# Shaping a minibinder against CopC

The target is CopC, a bacterial copper resistance protein.

Target sequence: MDIKHLVAATAALLSVSSFTATAADVAPPSAKAVRGASTYVEVENEPPPRLFVDAPLPEGLAIGVVWIQYRVENLRIVPVFGAGATKVSPRVGHLHITVDNLPWWWADASDNNTIDIAGLPAGEHTVRIELVNPNHKIYATRYVKFNLPVALQHEFHDKEHAHQ

The starting design is a 78-residue minibinder.

Starting sequence: SVMEEILEKIAEIAEEAGLTPEQYEQMERQFRAKLRRVPNLEEVLEFLDENFEEFKREAKEKGEVFFPFYLPFFLPGR

Modelled complex:
Amino acid sequence: MDIKHLVAATAALLSVSSFTATAADVAPPSAKAVRGASTYVEVENEPPPRLFVDAPLPEGLAIGVVWIQYRVENLRIVPVFGAGATKVSPRVGHLHITVDNLPWWWADASDNNTIDIAGLPAGEHTVRIELVNPNHKIYATRYVKFNLPVALQHEFHDKEHAHQ
Amino acid sequence: SVMEEILEKIAEIAEEAGLTPEQYEQMERQFRAKLRRVPNLEEVLEFLDENFEEFKREAKEKGEVFFPFYLPFFLPGR
């Protein structure tokens, strides 16, 4: 009885480690709960895609760089382009970034939760961020306005301009 | 360098678009910053070479420069 209970208690201790790993009470969140649905499972009647952007991070502005955090709902940001990809399920797309309505811009398909904009002169700026399908049809547009300070901008510009 | 070759081709595209020197300078600083984060600049150059005439034609037609930094290797967060 004591030896069998001791062995059972030792096995129960190891099993308790397994049980503590099992319990719905203590289990870490699943991959699905944290990362969402599989990209291989089609979705019917997807809700409209949405774009949310924050004001630029103050710590970036203080050193003359612009870091704009964003998140997207009901669209996966992936580097898939062209008319043939517009019907992919779950929905895919990317961002378009334009600074100060200037005649140059770029696509961002990184899904890195932050848009990085460097090399702007001191002063007031406006960034237009567009959420688009793979064939560049616009789902949503957001504008972010901010000021870049002169002193840190000059120091940063000199270092960047002197690059190689 | 491969980066300078890429930027030189982008400069030709910008000429086709009619960018002012100031607009080009701002664009070049921004695109250079993006290219610094690219692990394989040879792939960017190859892509640019393969599509160079189309990029120039589109830039001339629209009066703007678009560069598709949509390859997963171009962007920060690594």
């Amino acid at each position: 009885m004591d030896i069998k209970h001791l062995v059972a208690a030792t096995a129960a201790l190891l099993s308790v480690s397994s049980f503590t790993a099992t319990a719905a009470d203590v289990a870490p969140p699943s991959a699905k709960a944290v990362r969402g649905a599989s990209t291989y499972v089609e979705v019917e009647n997807e809700p409209p895609p949405r774009l949310f952007v924050d004001a630029p991070l103050p710590e970036g502005l203080a050193i003359g760089v612009v870091w704009i955090q964003y998140r997207v709902e009901n669209l996966r940001i992936v580097p898939v382009f062209g008319a043939g990809a517009t019907k992919v399920s779950p929905r895919v797309g990317h961002l378009h970034i334009t600074v100060d309505n200037l005649p140059w811009w770029w696509a961002d398909a990184s899904d890195n939760n932050t848009i990085d904009i460097a090399g702007l002169p001191a002063g007031e700026h406006t960034v237009r961020i567009e959420l688009v399908n793979p064939n560049h049809k616009i789902y949503a547009t957001r504008y972010v306005k901010f000021n870049l300070p002169v002193a840190l901008q000059h120091e940063f510009h000199d270092k960047e301009h002197a690059h190689q | 360098s491969v980066m300078e070759e890429i930027l030189e081709k982008i400069a030709e595209i910008a000429e086709e678009a009619g960018l002012t020197p100031e607009q080009y300078e701002q664009m070049e600083r921004q695109f250079r910053a993006k290219l610094r984060r690219v692990p394989n600049l040879e792939e960017v150059l190859e892509f640019l070479d393969e599509n160079f005439e189309e990029f120039k034609r589109e830039a001339k037609e629209k009066g703007e420069v678009f560069f598709p930094f949509y390859l997963p290797f171009f962007l920060p967060g690594r």

The site centers on the target strand from Trp104 to Asp108, flanked by Pro79 to Ala85 and Asp116 to Pro121. The binder faces it with its second helix, a short strand and adjoining loops. Residues numbered up to 78 below are the binder's, and higher numbers are the target's.

All structures and binding effects here are computed, not measured. Each candidate is compared with the current lead, initially the starting design, and its changes carry forward only if it takes over. Changes made together share the outcome.

## The helix and the far end of the strand

Proline in place of Glu25, with tryptophan in place of Arg29, gives a much poorer predicted binder. Trp29 reaches target Phe156 and Glu160 but loses arginine's hydrogen bond to the Gly119 backbone. Position 25 makes no lasting contact either way, though proline probably strains the helix.

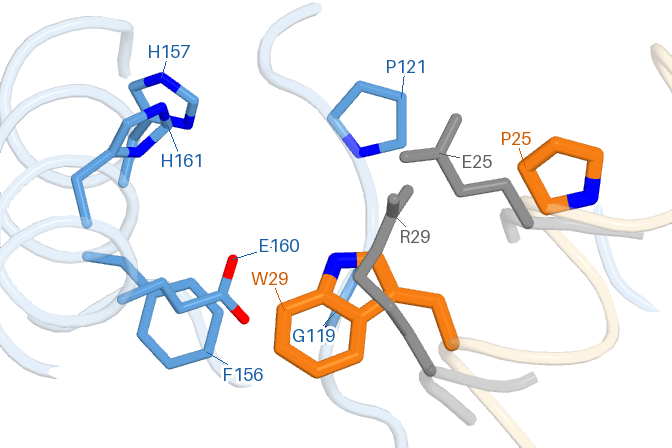
Trp29 and Pro25 near target Gly119, Phe156 and Glu160, with old side chains gray, new ones orange and target residues blue. These views use one predicted model apiece and draw its polar contacts as dashes; only those that persist from model to model count as bonds in the text.

The calculation strongly disfavors proline in place of Val65 with arginine in place of Tyr70. Proline has no amide hydrogen to donate, and valine's backbone bonds to target Pro103 and Trp105 disappear. Arg70 also gives up tyrosine's contacts with Phe81, Ala107 and Ala109.

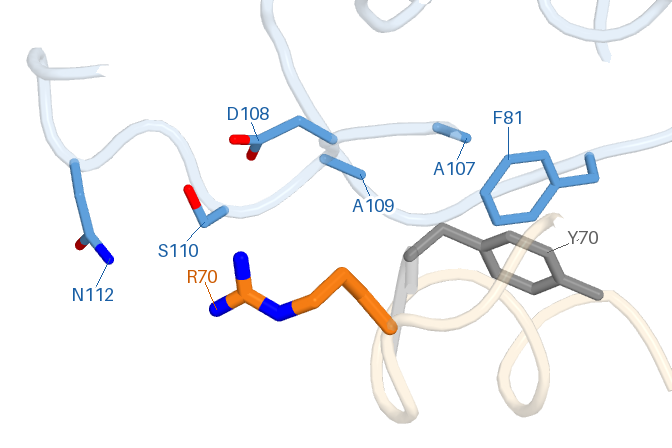
Arginine in place of Tyr70, with target Phe81, Ala107 and Ala109.

With asparagine in place of both Pro68 and Tyr70, the candidate is expected to bind more strongly and becomes the current lead. Pro68 only grazed target Ala107, whereas Asn68 rests against it and Phe81. Asn70 hydrogen-bonds to the Ala109 backbone, and binder Phe67 gains a backbone bond with Ala107. Removing proline may let the strands pair further.

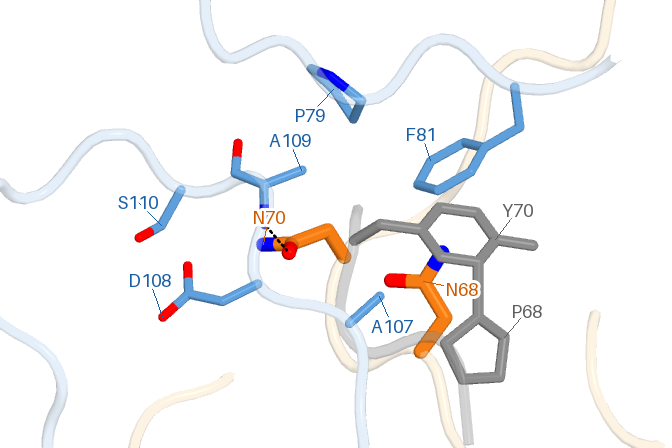
Asn68 and Asn70 beside target Phe81, Ala107 and Ala109.

## Around the target's tryptophans

Glutamine in place of Glu64, with arginine in place of both Phe69 and Phe74, is disfavored by the calculation. Gln64 loses the hydrogen bond to target Trp105, Arg69 leaves Trp106 for Phe81, and Arg74 lets go of Phe81 and Gly82. The binder shifts, perhaps because charged chains replace the rings poorly.

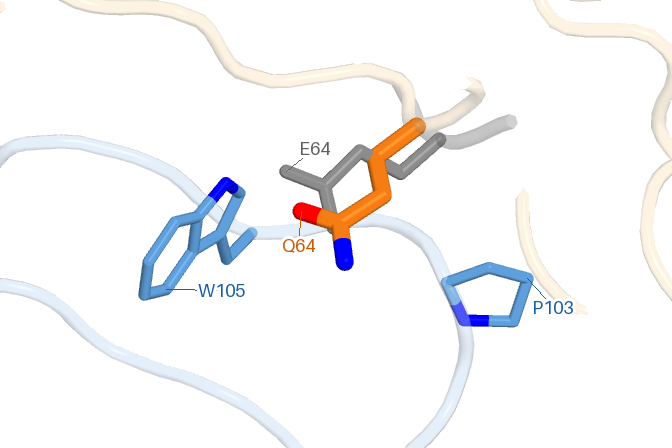
Glutamine in place of Glu64, with target Pro103 and Trp105.

Leucine in place of Met27 and tryptophan in place of Phe66 make a poorer predicted binder. Leucine keeps methionine's contact with target Trp104. Trp66 holds Trp105 and reaches His136 but loses Trp106 and Ala107, suggesting that the larger ring fits less well.

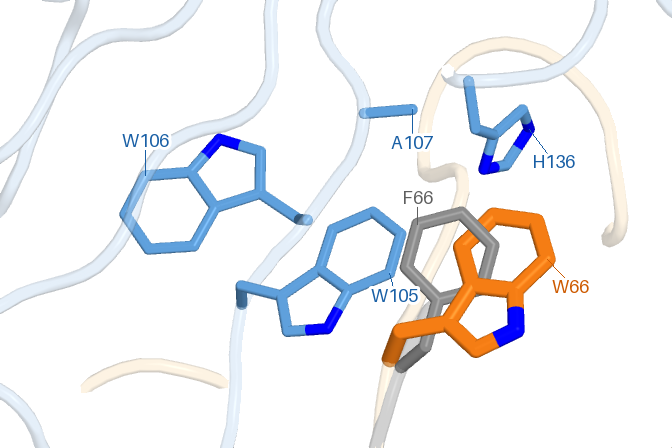
Trp66 among target Trp105, Trp106, Ala107 and His136.

Glutamate in place of Met27, with tyrosine in place of Phe69, is expected to weaken binding. Glu27 adds a hydrogen bond to target Trp104 and touches Leu102, while Tyr69 stays on Trp106. However, binder Gln26 and Gln30 lose their packing against Trp104. Burying a charge may cost more than the new bond returns.

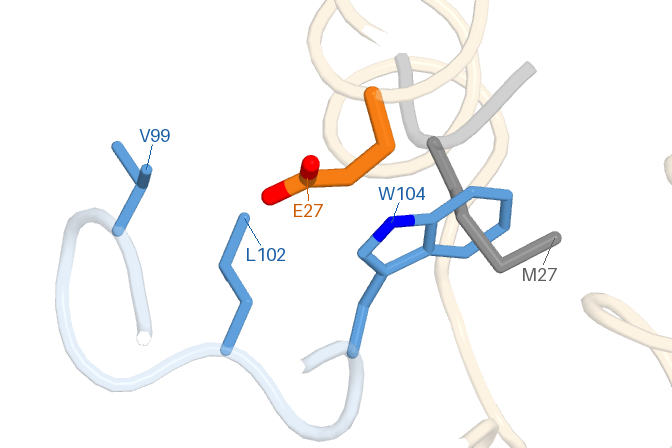
Glutamate in place of Met27, near target Leu102 and Trp104.

The candidate with methionine in place of Phe31 and arginine in place of Lys34 is a poorer predicted binder. Met31 loses the ring's contact with target Trp104. Arg34 still lies against Trp106 but lacks lysine's hydrogen bond to the Asp116 backbone. The binder shifts, and either loss could contribute.

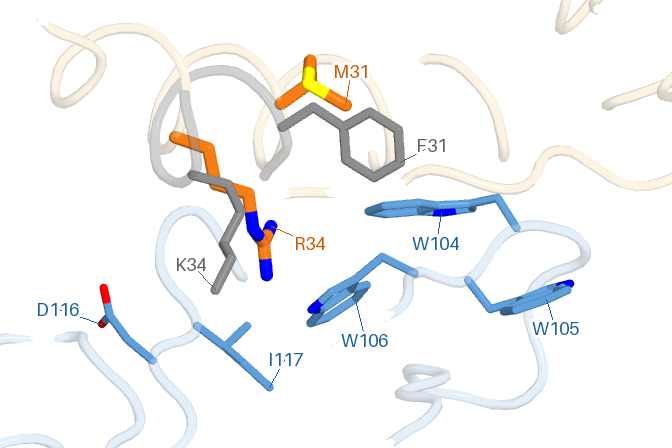
Met31 and Arg34 with target Trp104, Trp106 and Asp116.

Methionine in place of Gln23, lysine in place of Arg37 and aspartate in place of Phe69 are together disfavored by the calculation. Met23 trades target Trp104 for Leu102 and Pro103, and Lys37 preserves the salt bridge with Asp116. Asp69 abandons Trp106, a plausible cost, since a small carboxylate covers an indole poorly.

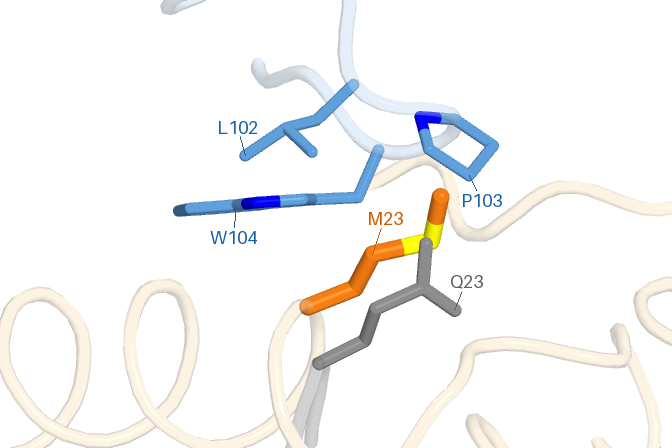
Methionine in place of Gln23, beside target Leu102, Pro103 and Trp104.

## The strand and its flanking loops

Aspartate in place of Glu64, glutamate in place of Leu71 and tyrosine in place of Phe73 give a weaker expected binder. Asp64 keeps the hydrogen bond to target Trp105, while Glu71 loses leucine's faint touch on Pro79. Tyr73 no longer pairs its backbone with Pro79 and Phe81, and binder Arg37 loses its salt bridge. These polar losses may explain the result.

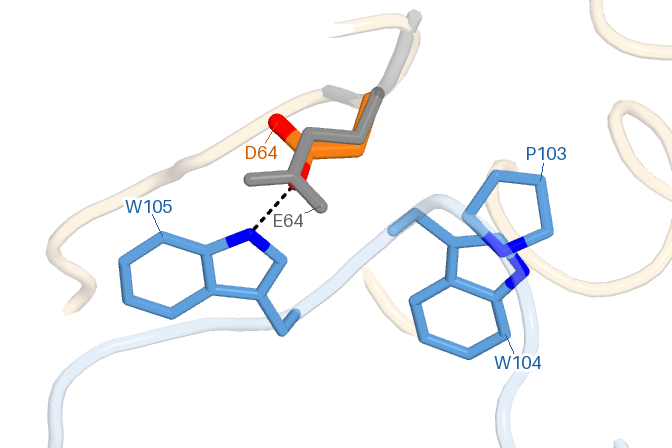
Aspartate in place of Glu64, with target Pro103 and Trp105.

Alanine in place of both Gly63 and Val65, with histidine in place of Phe67, is heavily disfavored by the calculation. The binder docks differently, losing glycine's marginal contact and the backbone bonds from positions 65 and 67 to target Pro103, Trp105 and Ala107. Valine and phenylalanine suit strands, so they may support this pairing by holding the binder's shape.

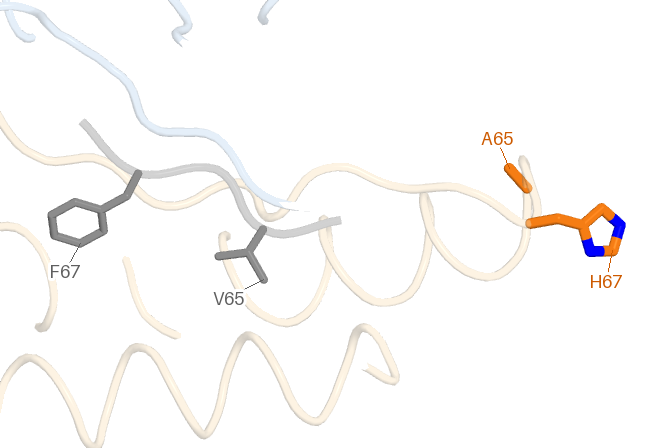
Alanine in place of Val65 and histidine in place of Phe67, with the earlier binder superimposed on the new model.

## Along the helix, from Pro103 to Pro121

Asparagine in place of Gln30 and lysine in place of Arg37 yield a better predicted binder, which takes over as the current lead. Glutamine hydrogen-bonded to target Trp104 and touched Leu120. The shorter asparagine lies against both Trp104 and Trp106 and bonds to the Ala118 backbone. Lys37 retains the Asp116 salt bridge, so position 30 is the likelier, though unproven, source of the gain.

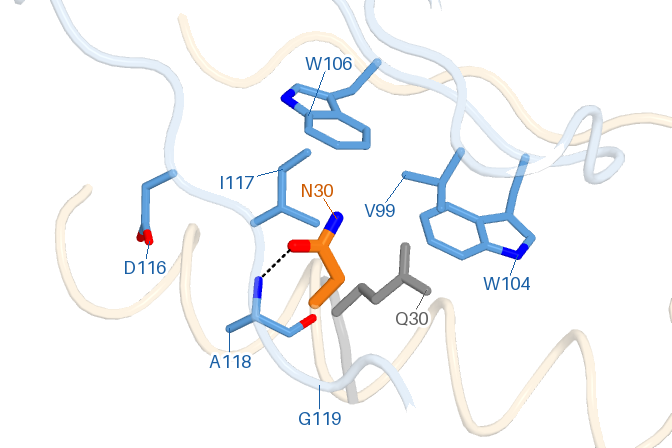
Asparagine in place of Gln30, among target Trp104, Trp106 and Ala118.

Valine in place of Leu19, with glutamate in place of Ala33, is expected to bind far more weakly. Position 19 moves from target Pro103 to Trp104, and Glu33 loses alanine's light contact with Ala118. The binder shifts, separating Asn30 from Trp104 and breaking Glu64's bond to Trp105. Repulsion between Glu33 and target Asp116 is one possible cause.

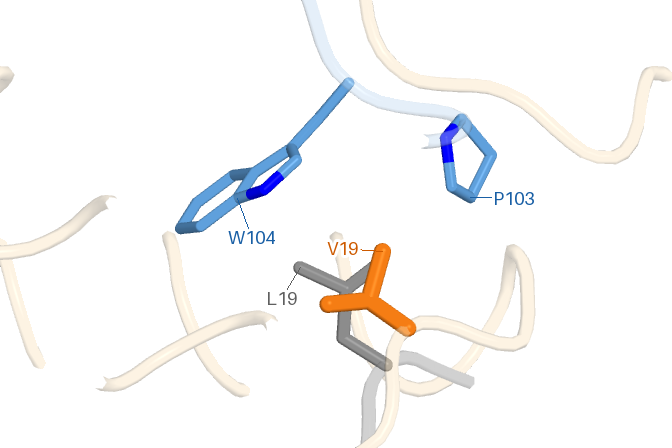
Valine in place of Leu19, with target Pro103 and Trp104.

A much poorer predicted binder results from valine in place of Lys34 and arginine in place of Phe74. Valine only brushes target Trp106, and its side chain cannot replace lysine's hydrogen bond to Asp116. Arg74 again fails to hold Phe81.

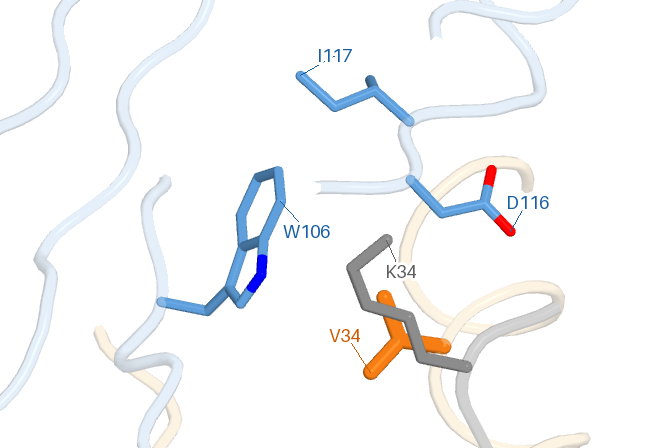
Valine in place of Lys34, near target Trp106 and Asp116.

Aspartate in place of Asn30, isoleucine in place of Lys34 and leucine in place of Lys37 are strongly disfavored by the calculation. No reliable binding arrangement emerges, so new contacts cannot be read. All three old side chains could donate hydrogen bonds toward target Asp116 or Ala118, which their replacements cannot.

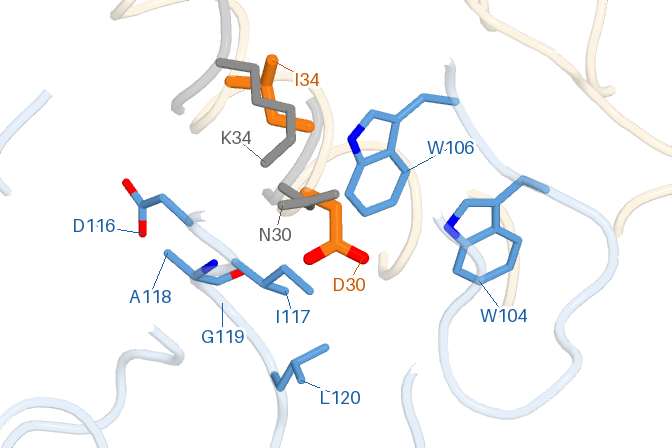
Asp30 and Ile34 with target Trp104, Trp106, Asp116 and Ala118.

Methionine in place of Gln26, histidine in place of Lys34 and serine in place of Glu64 are favored by the calculation, making this the current lead. Gln26 touched only target Pro121, whereas Met26 also reaches Leu102, Trp104 and Leu120, a hydrophobic patch suited to its flexible chain. His34 keeps both the Trp106 contact and the Asp116 backbone bond, and Ser64 keeps the hydrogen bond to Trp105.

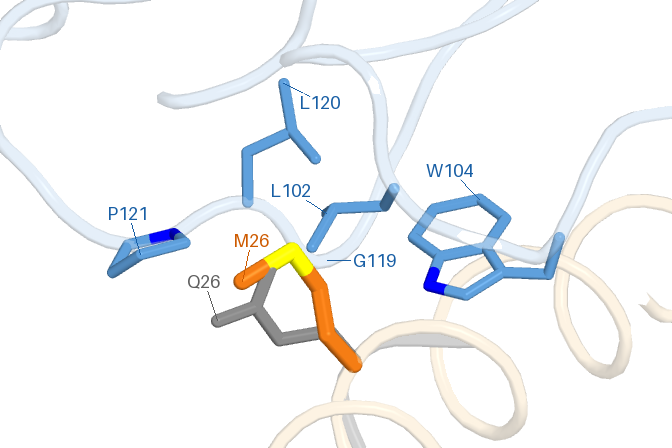
Methionine in place of Gln26, among target Leu102, Trp104, Leu120 and Pro121.

## What CopC asks of a binder

This last candidate is the best overall, a far better predicted binder than the start, with a confidently modelled interface. It carries Met26, Asn30, His34, Lys37, Ser64, Asn68 and Asn70.

Final sequence: SVMEEILEKIAEIAEEAGLTPEQYEMMERNFRAHLRKVPNLEEVLEFLDENFEEFKREAKEKGSVFFNFNLPFFLPGR

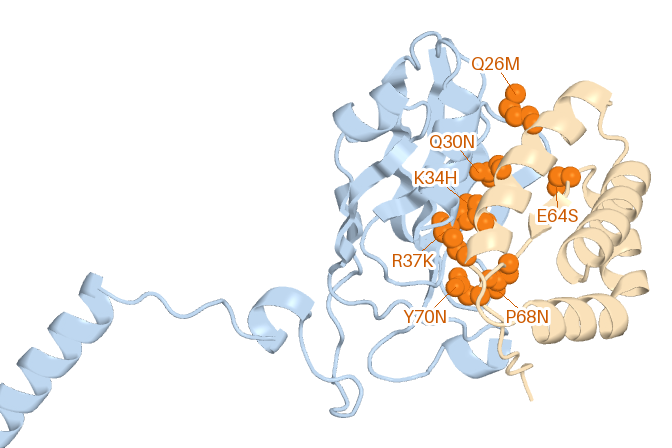
The final complex, with the target pale blue, the binder pale orange and side chains that differ from the start as orange spheres.

The predictions favor backbone pairing, from binder Val65 and Phe67 to target Pro103, Trp105 and Ala107, and from Phe73 to Pro79 and Phe81. Around it they favor hydrophobic cover: Met26, Met27 and Phe31 over Trp104, and phenylalanines at 66, 69 and 74 against Trp105, Trp106 and Phe81.

The favored polar groups are compact asparagines at 30, 68 and 70, a hydrogen-bond partner for Trp105 at 64, a donor reaching the Asp116 backbone at 34, and a positive charge at 37.

Although no change was tested alone, the predictions argue against proline in the helix or strand, charged replacements for the contacting phenylalanines, acidic residues at 27, 30 or 33, and branched hydrophobic side chains facing Asp116.